The target was a TfoX N-terminal domain-containing protein from Actinomycetes: MTNDPNLTDRVRDALIAEESLREVSMFGGLSFMVNDKMVVNVRNNGDLLVRVAPERAPELLMRPGAAQAEMGHGRRMGDGWISVTAASVESSPQLDEWLDVAMQYNACSPPARPKSRRPRRNV

The starting design was a 90-residue minibinder: QSEEEFDRLLEFKPSRLGNRVMDREIARRLRELDELGGESGRRRLRRILRDTVERYMEEGDYDELFDRYYEIYLDAVEEVLEELRRERRQ

Here is the predicted structure of the unmutated complex.
Amino acid sequence: MTNDPNLTDRVRDALIAEESLREVSMFGGLSFMVNDKMVVNVRNNGDLLVRVAPERAPELLMRPGAAQAEMGHGRRMGDGWISVTAASVESSPQLDEWLDVAMQYNACSPPARPKSRRPRRNV
Amino acid sequence: QSEEEFDRLLEFKPSRLGNRVMDREIARRLRELDELGGESGRRRLRRILRDTVERYMEEGDYDELFDRYYEIYLDAVEEVLEELRRERRQ
Repeated sequence: MTNDPNLTDRVRDALIAEESLREVSMFGGLSFMVNDKMVVNVRNNGDLLVRVAPERAPELLMRPGAAQAEMGHGRRMGDGWISVTAASVESSPQLDEWLDVAMQYNACSPPARPKSRRPRRNV
Repeated sequence: QSEEEFDRLLEFKPSRLGNRVMDREIARRLRELDELGGESGRRRLRRILRDTVERYMEEGDYDELFDRYYEIYLDAVEEVLEELRRERRQ
């Protein structure tokens, strides 16, 4: 069986314009990192792990193929972690909708910050 | 079984767009670990990583676990190396 275009390559292509983009293999998948924070992880089983604002979880869980993310056997990862089936992101517009959600949270979540003020002045 | 499957999820793999400095540093230290401890060193590493990741999962600290994986992995490798170096002095 030959390789088909896979979700990993599609996510990479969609995020290639982000200057801080990095990829880190972890936990049986590939995490895409922007601003030193995980945006999404493409799991080996083909599903997409998406980090979102926790207050949006109720709305986002209503989307096709969305479910509370788990790690290990049945451990829920919390409100801000959603698993999305590969089937529900087969088209580029479907994938882009989820990547937009993830990137919106990434832009608003706590970034890697400048250090506290140096000793010469307290801020 | 499932423990072996979980341990395989924790294996280090360099990435195309990874942190090249960190990828090289981890690879170098894994080579040193192999030289000092061989398979025993790798078994220790797997145990320490599993214990560490399970602690993050039990505490629900998934944000930190995913955002700082390189650092967590490197710390585990360094811990094994320090153990092996101490055993060499004896």

All structures were modeled, and every effect on binding is a prediction rather than a measurement.

Binder helix 4 laid Tyr62 and Phe66 on a hydrophobic patch around target Met71, Met77 and Trp81, while binder Asp63 and Asp67 formed salt bridges with target Arg51. Binder Leu9, Leu10, Val53, Leu65, Phe66 and Tyr69 surrounded target Phe27, in a loop. Binder loop residues Ser15 and Leu17 hydrogen-bonded to the backbone of target Glu23, in a strand. Each trial altered the best design so far, called the incumbent.

## Trial 1

Bearing Ser2Asp, Phe66Leu and Tyr69Ser, the binder was predicted to bind far less strongly. No reliable pose emerged. Binder Phe66 and Tyr69 had both covered target Met26 and Phe27, so losing their rings probably mattered more than changing the peripheral Ser2.

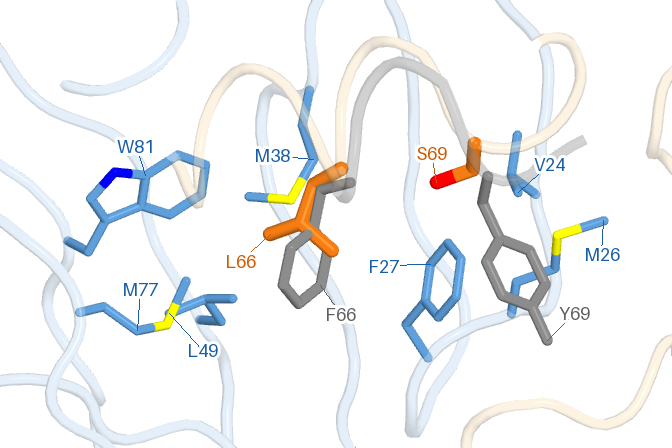
Phe66Leu and Tyr69Ser near target Met26, Phe27 and Trp81, with old side chains gray, new ones orange and target residues blue. Only one of the repeated predictions is pictured each time, with dashes for its possible hydrogen bonds; the text goes by what most predictions agree on, which may be fewer bonds.

## Trial 2

The Lys13Asn/Asp63Trp variant's affinity was estimated to be close to the incumbent's. Tryptophan traded the salt bridge for packing against target Arg51, Pro54, Gly80 and Trp81, perhaps an even exchange. Binder loop position 13 still only grazed target Ser25.

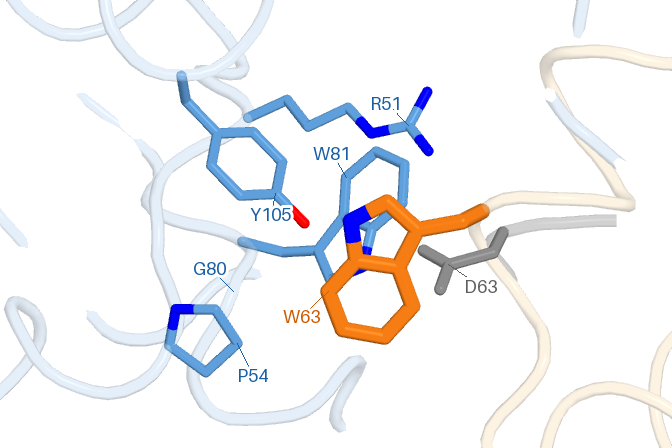
Asp63Trp beside target Arg51, Pro54 and Trp81.

## Trial 3

Gly18Tyr and Phe66His together appeared unfavorable to predicted binding. The smaller, more polar histidine kept target Phe27, Met77 and Trp81 but lost Met26, Met38, Leu49 and Met71, and the pose shifted. Binder Tyr18, in the loop, found no lasting partner.

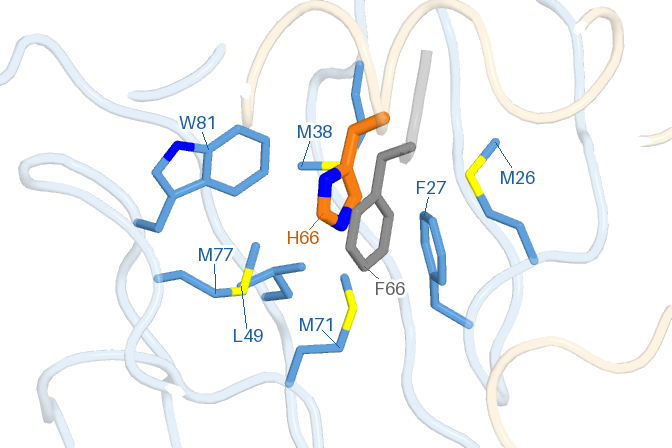
Phe66His amid target Phe27, Met38, Met77 and Trp81.

## Trial 4

For modeled binding, Ser2Thr with Gly18Arg was neutral. Binder Thr2 rested on target His73, and binder Arg18 reached target Arg22 and the backbone of target Glu18. These peripheral gains, accompanied by a lost hydrogen bond from binder Asp63, brought no net benefit.

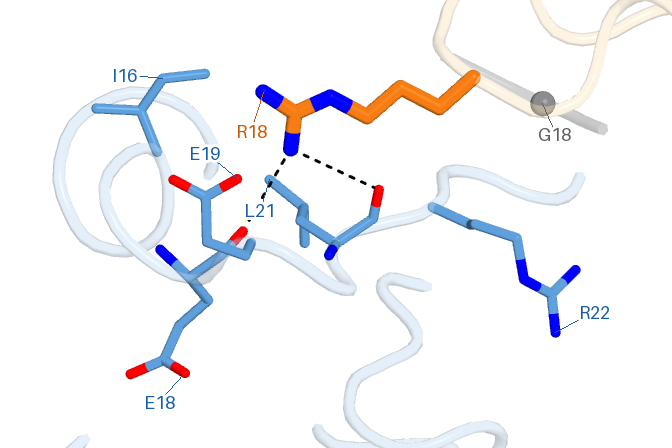
Gly18Arg near target Glu18 and Arg22, with the old binder overlaid on the new pose.

## Trial 5

With Leu9Gln, Asp63Glu and Leu65Arg, the binder was expected to bind much more weakly. Binder Gln9 retained target Phe27 and added contacts, but Arg65 left that ring and Glu63 formed no salt bridge. The pose shifted, and binder Phe66 lost target Met26 and Met38. Polar groups plausibly disrupted the greasy enclosure of Phe27.

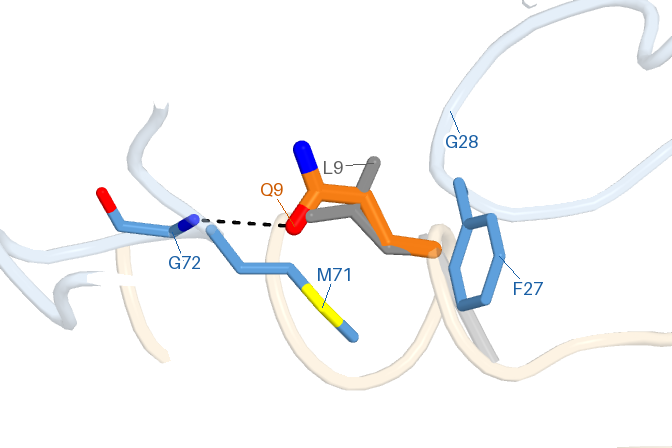
Leu9Gln near target Phe27, Gly28 and Met71, with the old binder overlaid on the new pose.

## Trial 6

Estimated affinity for the Gly18Asn/Asp63Phe variant resembled the incumbent's. Phenylalanine lay against target Arg51, Trp81 and Tyr105, again suggesting that aromatic packing could replace this salt bridge. Binder Asn18 made no persistent contact.

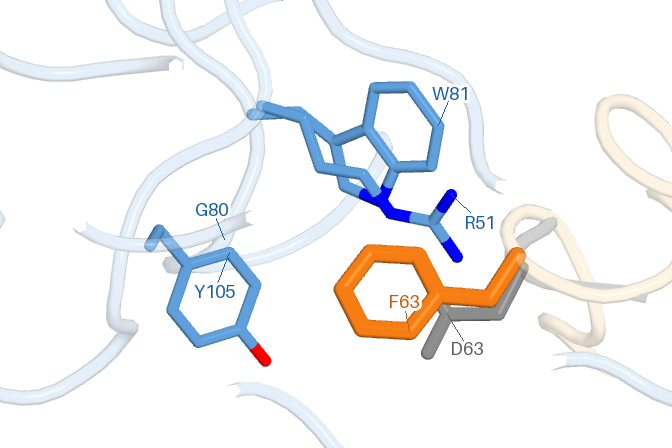
Asp63Phe beside target Arg51, Trp81 and Tyr105.

## Trial 7

Asn19Asp and Arg68Asn seemed favorable to predicted binding, and both were carried forward. Previously out of contact, binder loop position 19 now brushed target Arg22, and helix 4 position 68 brushed Arg113 and Lys115. A more negative binder may have suited these basic neighbors. Binder Leu9 and Lys13 also gained backbone hydrogen bonds to target Gly28 and Ser25, respectively.

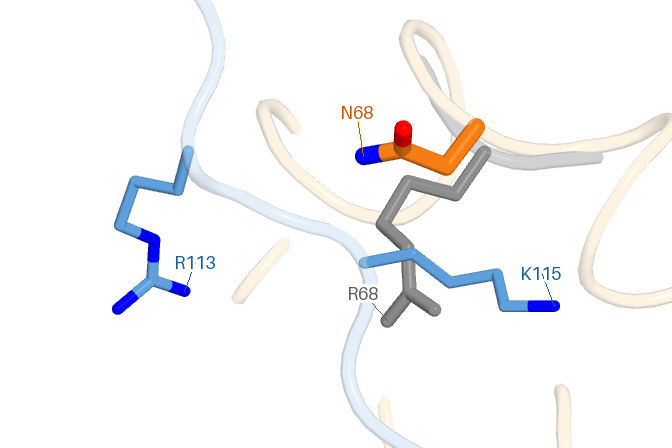
Arg68Asn near target Arg113 and Lys115.

## Trial 8

In terms of computed binding, Leu17Gly with Leu65Val was detrimental. Binder Leu17 had packed against target Arg12, Leu21 and Glu23, whereas glycine merely skimmed Glu23. Val65 still met target Phe27, so the lost loop anchor was the likelier cause, although binder Asp67 also lost its salt bridge.

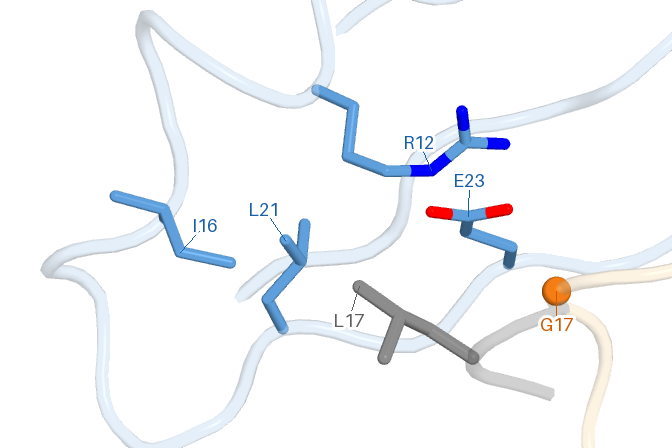
Leu17Gly beside target Arg12, Leu21 and Glu23.

## Trial 9

Carrying Leu10Arg and Arg55Met, the binder was predicted to bind with unchanged strength. Binder position 10 released target Phe27, and Leu9 lost its backbone hydrogen bonds. New packing of Met55, in helix 3, against target Pro119 and Arg121 may have compensated.

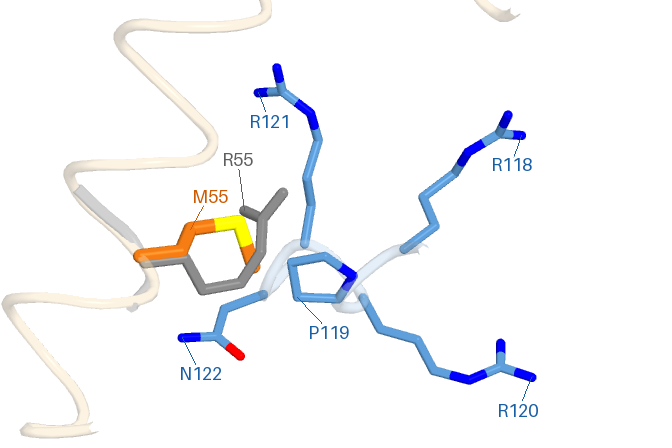
Arg55Met near target Pro119 and Arg121.

## Trial 10

The Leu9Lys/Met57Ser/Leu65Gln variant's affinity was estimated to be far below the incumbent's. Binder Lys9 kept only glancing contact with target Phe27, Gln65 lost it, and Ser57 gave up the methionine's packing on target Met71, Gly72 and Arg75. Together, these polar replacements probably removed too much hydrophobic surface.

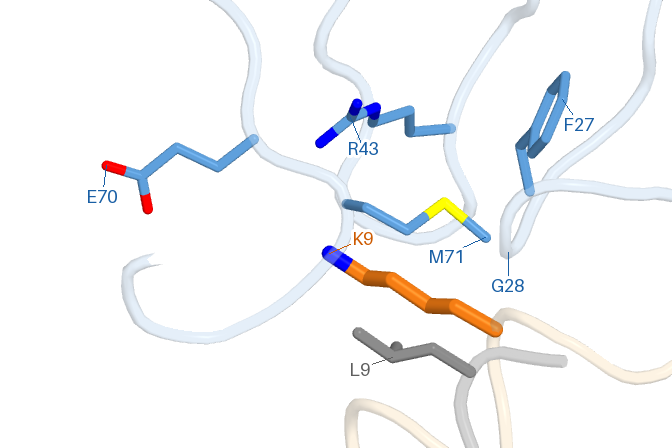
Leu9Lys near target Phe27, Gly28 and Met71, with the old binder overlaid on the new pose.

## Trial 11

Met22Leu, Glu25Arg and Glu59Arg appeared to favor modeled binding and joined the incumbent. None of these positions, in binder helices 2 and 3, held a stable target contact before or after. Binder Tyr70 gained a hydrogen bond to the backbone of target Ser25, but the contacts offered no direct explanation.

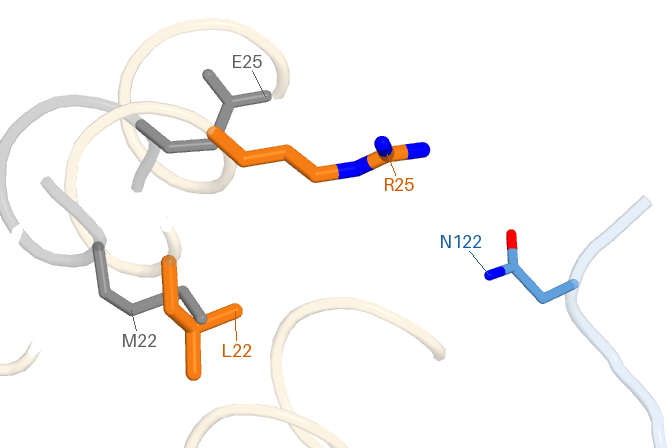
Glu25Arg and Met22Leu, with target Asn122.

## Trial 12

As for predicted binding, Asp23Glu with Ala27Glu was beneficial, and both were retained. These binder helix 2 positions lay away from the target. In the preceding loop, binder Arg16 regained packing on target Arg12, and Leu17 engaged target Leu21 and Glu23 more fully. An indirect effect on the loop was possible but unproven.

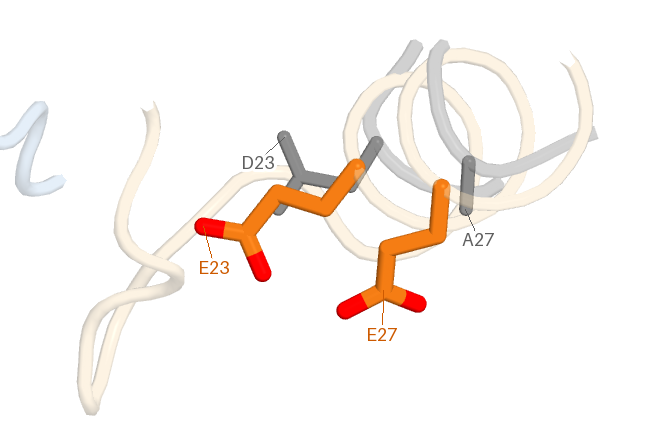
Asp23Glu and Ala27Glu, with no target residue close enough to draw.

## Trial 13

Bearing Asp19Glu, Glu64Lys and Phe66Asn, the binder was predicted to bind far less strongly. Binder Glu19 engaged target Arg22 and Glu23, and Lys64 reached Ala112 and Arg113. However, Asn66 lost target Phe27, Leu49, Met71 and Met77, and binder Asp67 lost its salt bridge. A small amide presumably suited the hydrophobic patch poorly.

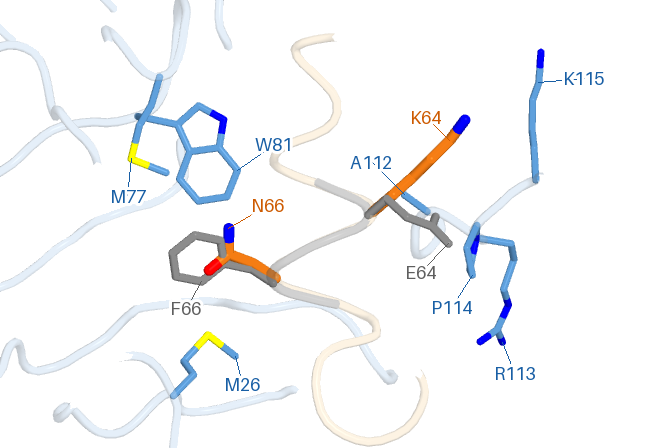
Phe66Asn and Glu64Lys near target Met26, Trp81 and Arg113.

## Trial 14

For Ser15Leu, Phe66Gly and Glu78Asp, estimated affinity was much lower than the incumbent's. Glycine left the hydrophobic patch almost uncovered, the probable main cause, and the pose shifted. Binder Leu15 traded its hydrogen bond for wider packing, and Asp78 formed a salt bridge with target Arg121, without rescuing the design.

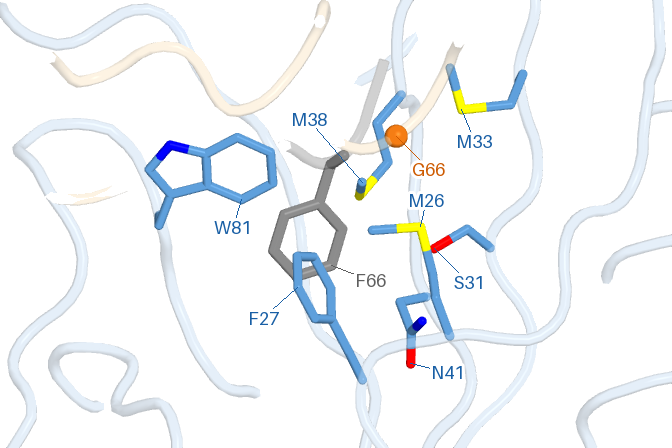
Phe66Gly near target Met26, Met33 and Met38.

## Trial 15

Asp63Asn and Glu79Ile seemed inconsequential for computed binding. Asparagine hydrogen-bonded to target Arg51, further suggesting that binder position 63 needed no charge. Position 79, farther along helix 4, lost its contact with target Arg121.

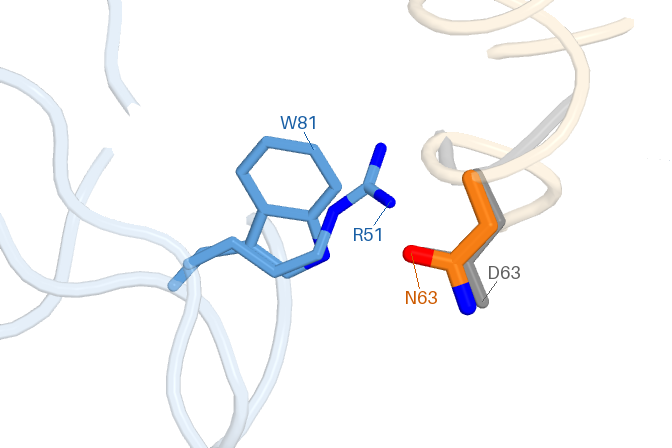
Asp63Asn beside target Arg51 and Trp81.

## Trial 16

With respect to predicted binding, Met57Glu with Phe66His was detrimental. Binder Glu57 preserved packing on target Met71 and Arg75, but His66 lost Leu49 and Met71, and Asp67 lost its salt bridge. As in trial 3, histidine appeared an incomplete substitute for phenylalanine.

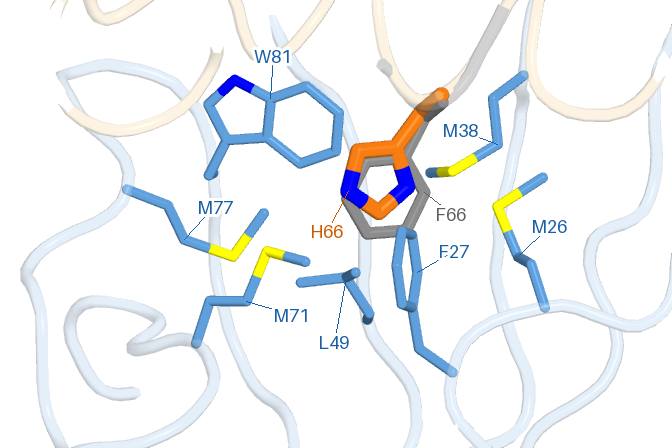
Phe66His amid target Met26, Leu49, Met71 and Trp81.

## Trial 17

With Arg16Glu, Gly41Ala and Tyr70Gln, the binder was expected to bind about as strongly as before. Binder Glu16 removed a like-charge approach to target Arg12 but also the packing against it, effects that may have canceled. Gln70 still met target Val24, and Ala41 in helix 3 stayed outside the interface.

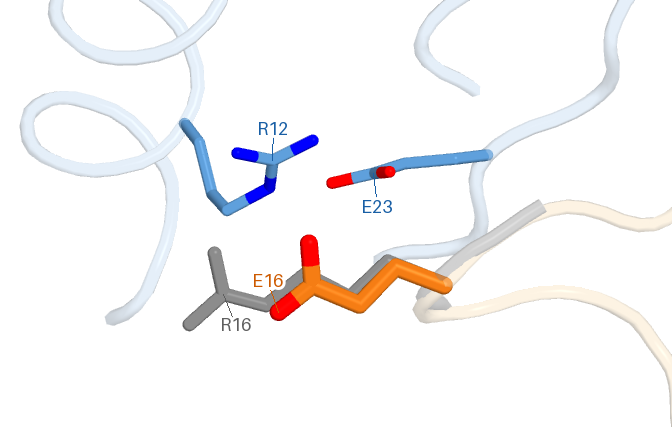
Arg16Glu near target Arg12 and Glu23.

## Final design and interface requirements

The best design came from trial 12: QSEEEFDRLLEFKPSRLGDRVLERRIERRLRELDELGGESGRRRLRRILRDTVERYMERGDYDELFDNYYEIYLDAVEEVLEELRRERRQ

It carried Asn19Asp, Met22Leu, Asp23Glu, Glu25Arg, Ala27Glu, Glu59Arg and Arg68Asn, had a confidently modeled interface, and was predicted to bind far better than the starting design.

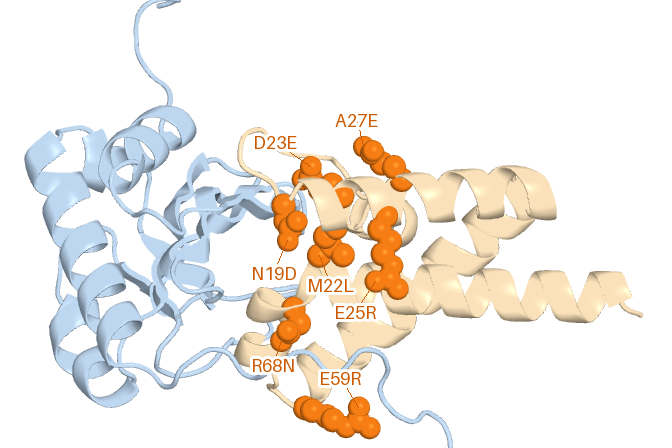
The final complex, with the target pale blue, the binder pale orange and substituted side chains as orange spheres.

The gains came from substitutions at or beyond the edge of the interface, none tested alone. At its center, the predictions favored a large, nonpolar aromatic at binder position 66, spanning target Met26, Phe27, Met38, Leu49, Met71, Met77 and Trp81. Every variant replacing Phe66 fared worse, though each carried other changes. On similarly combined evidence, they favored leucines at binder positions 9 and 65 and an aromatic at 69 around target Phe27, with methionine at 57 against target Met71.

The predictions also favored keeping binder Leu17 against the strand bearing target Glu23. Near target Arg51, the best design retained acidic Asp67, while position 63 tolerated aspartate, asparagine or an aromatic ring. They argued against shrinking the central hydrophobic side chains or making them polar, losses that added peripheral contacts did not repay.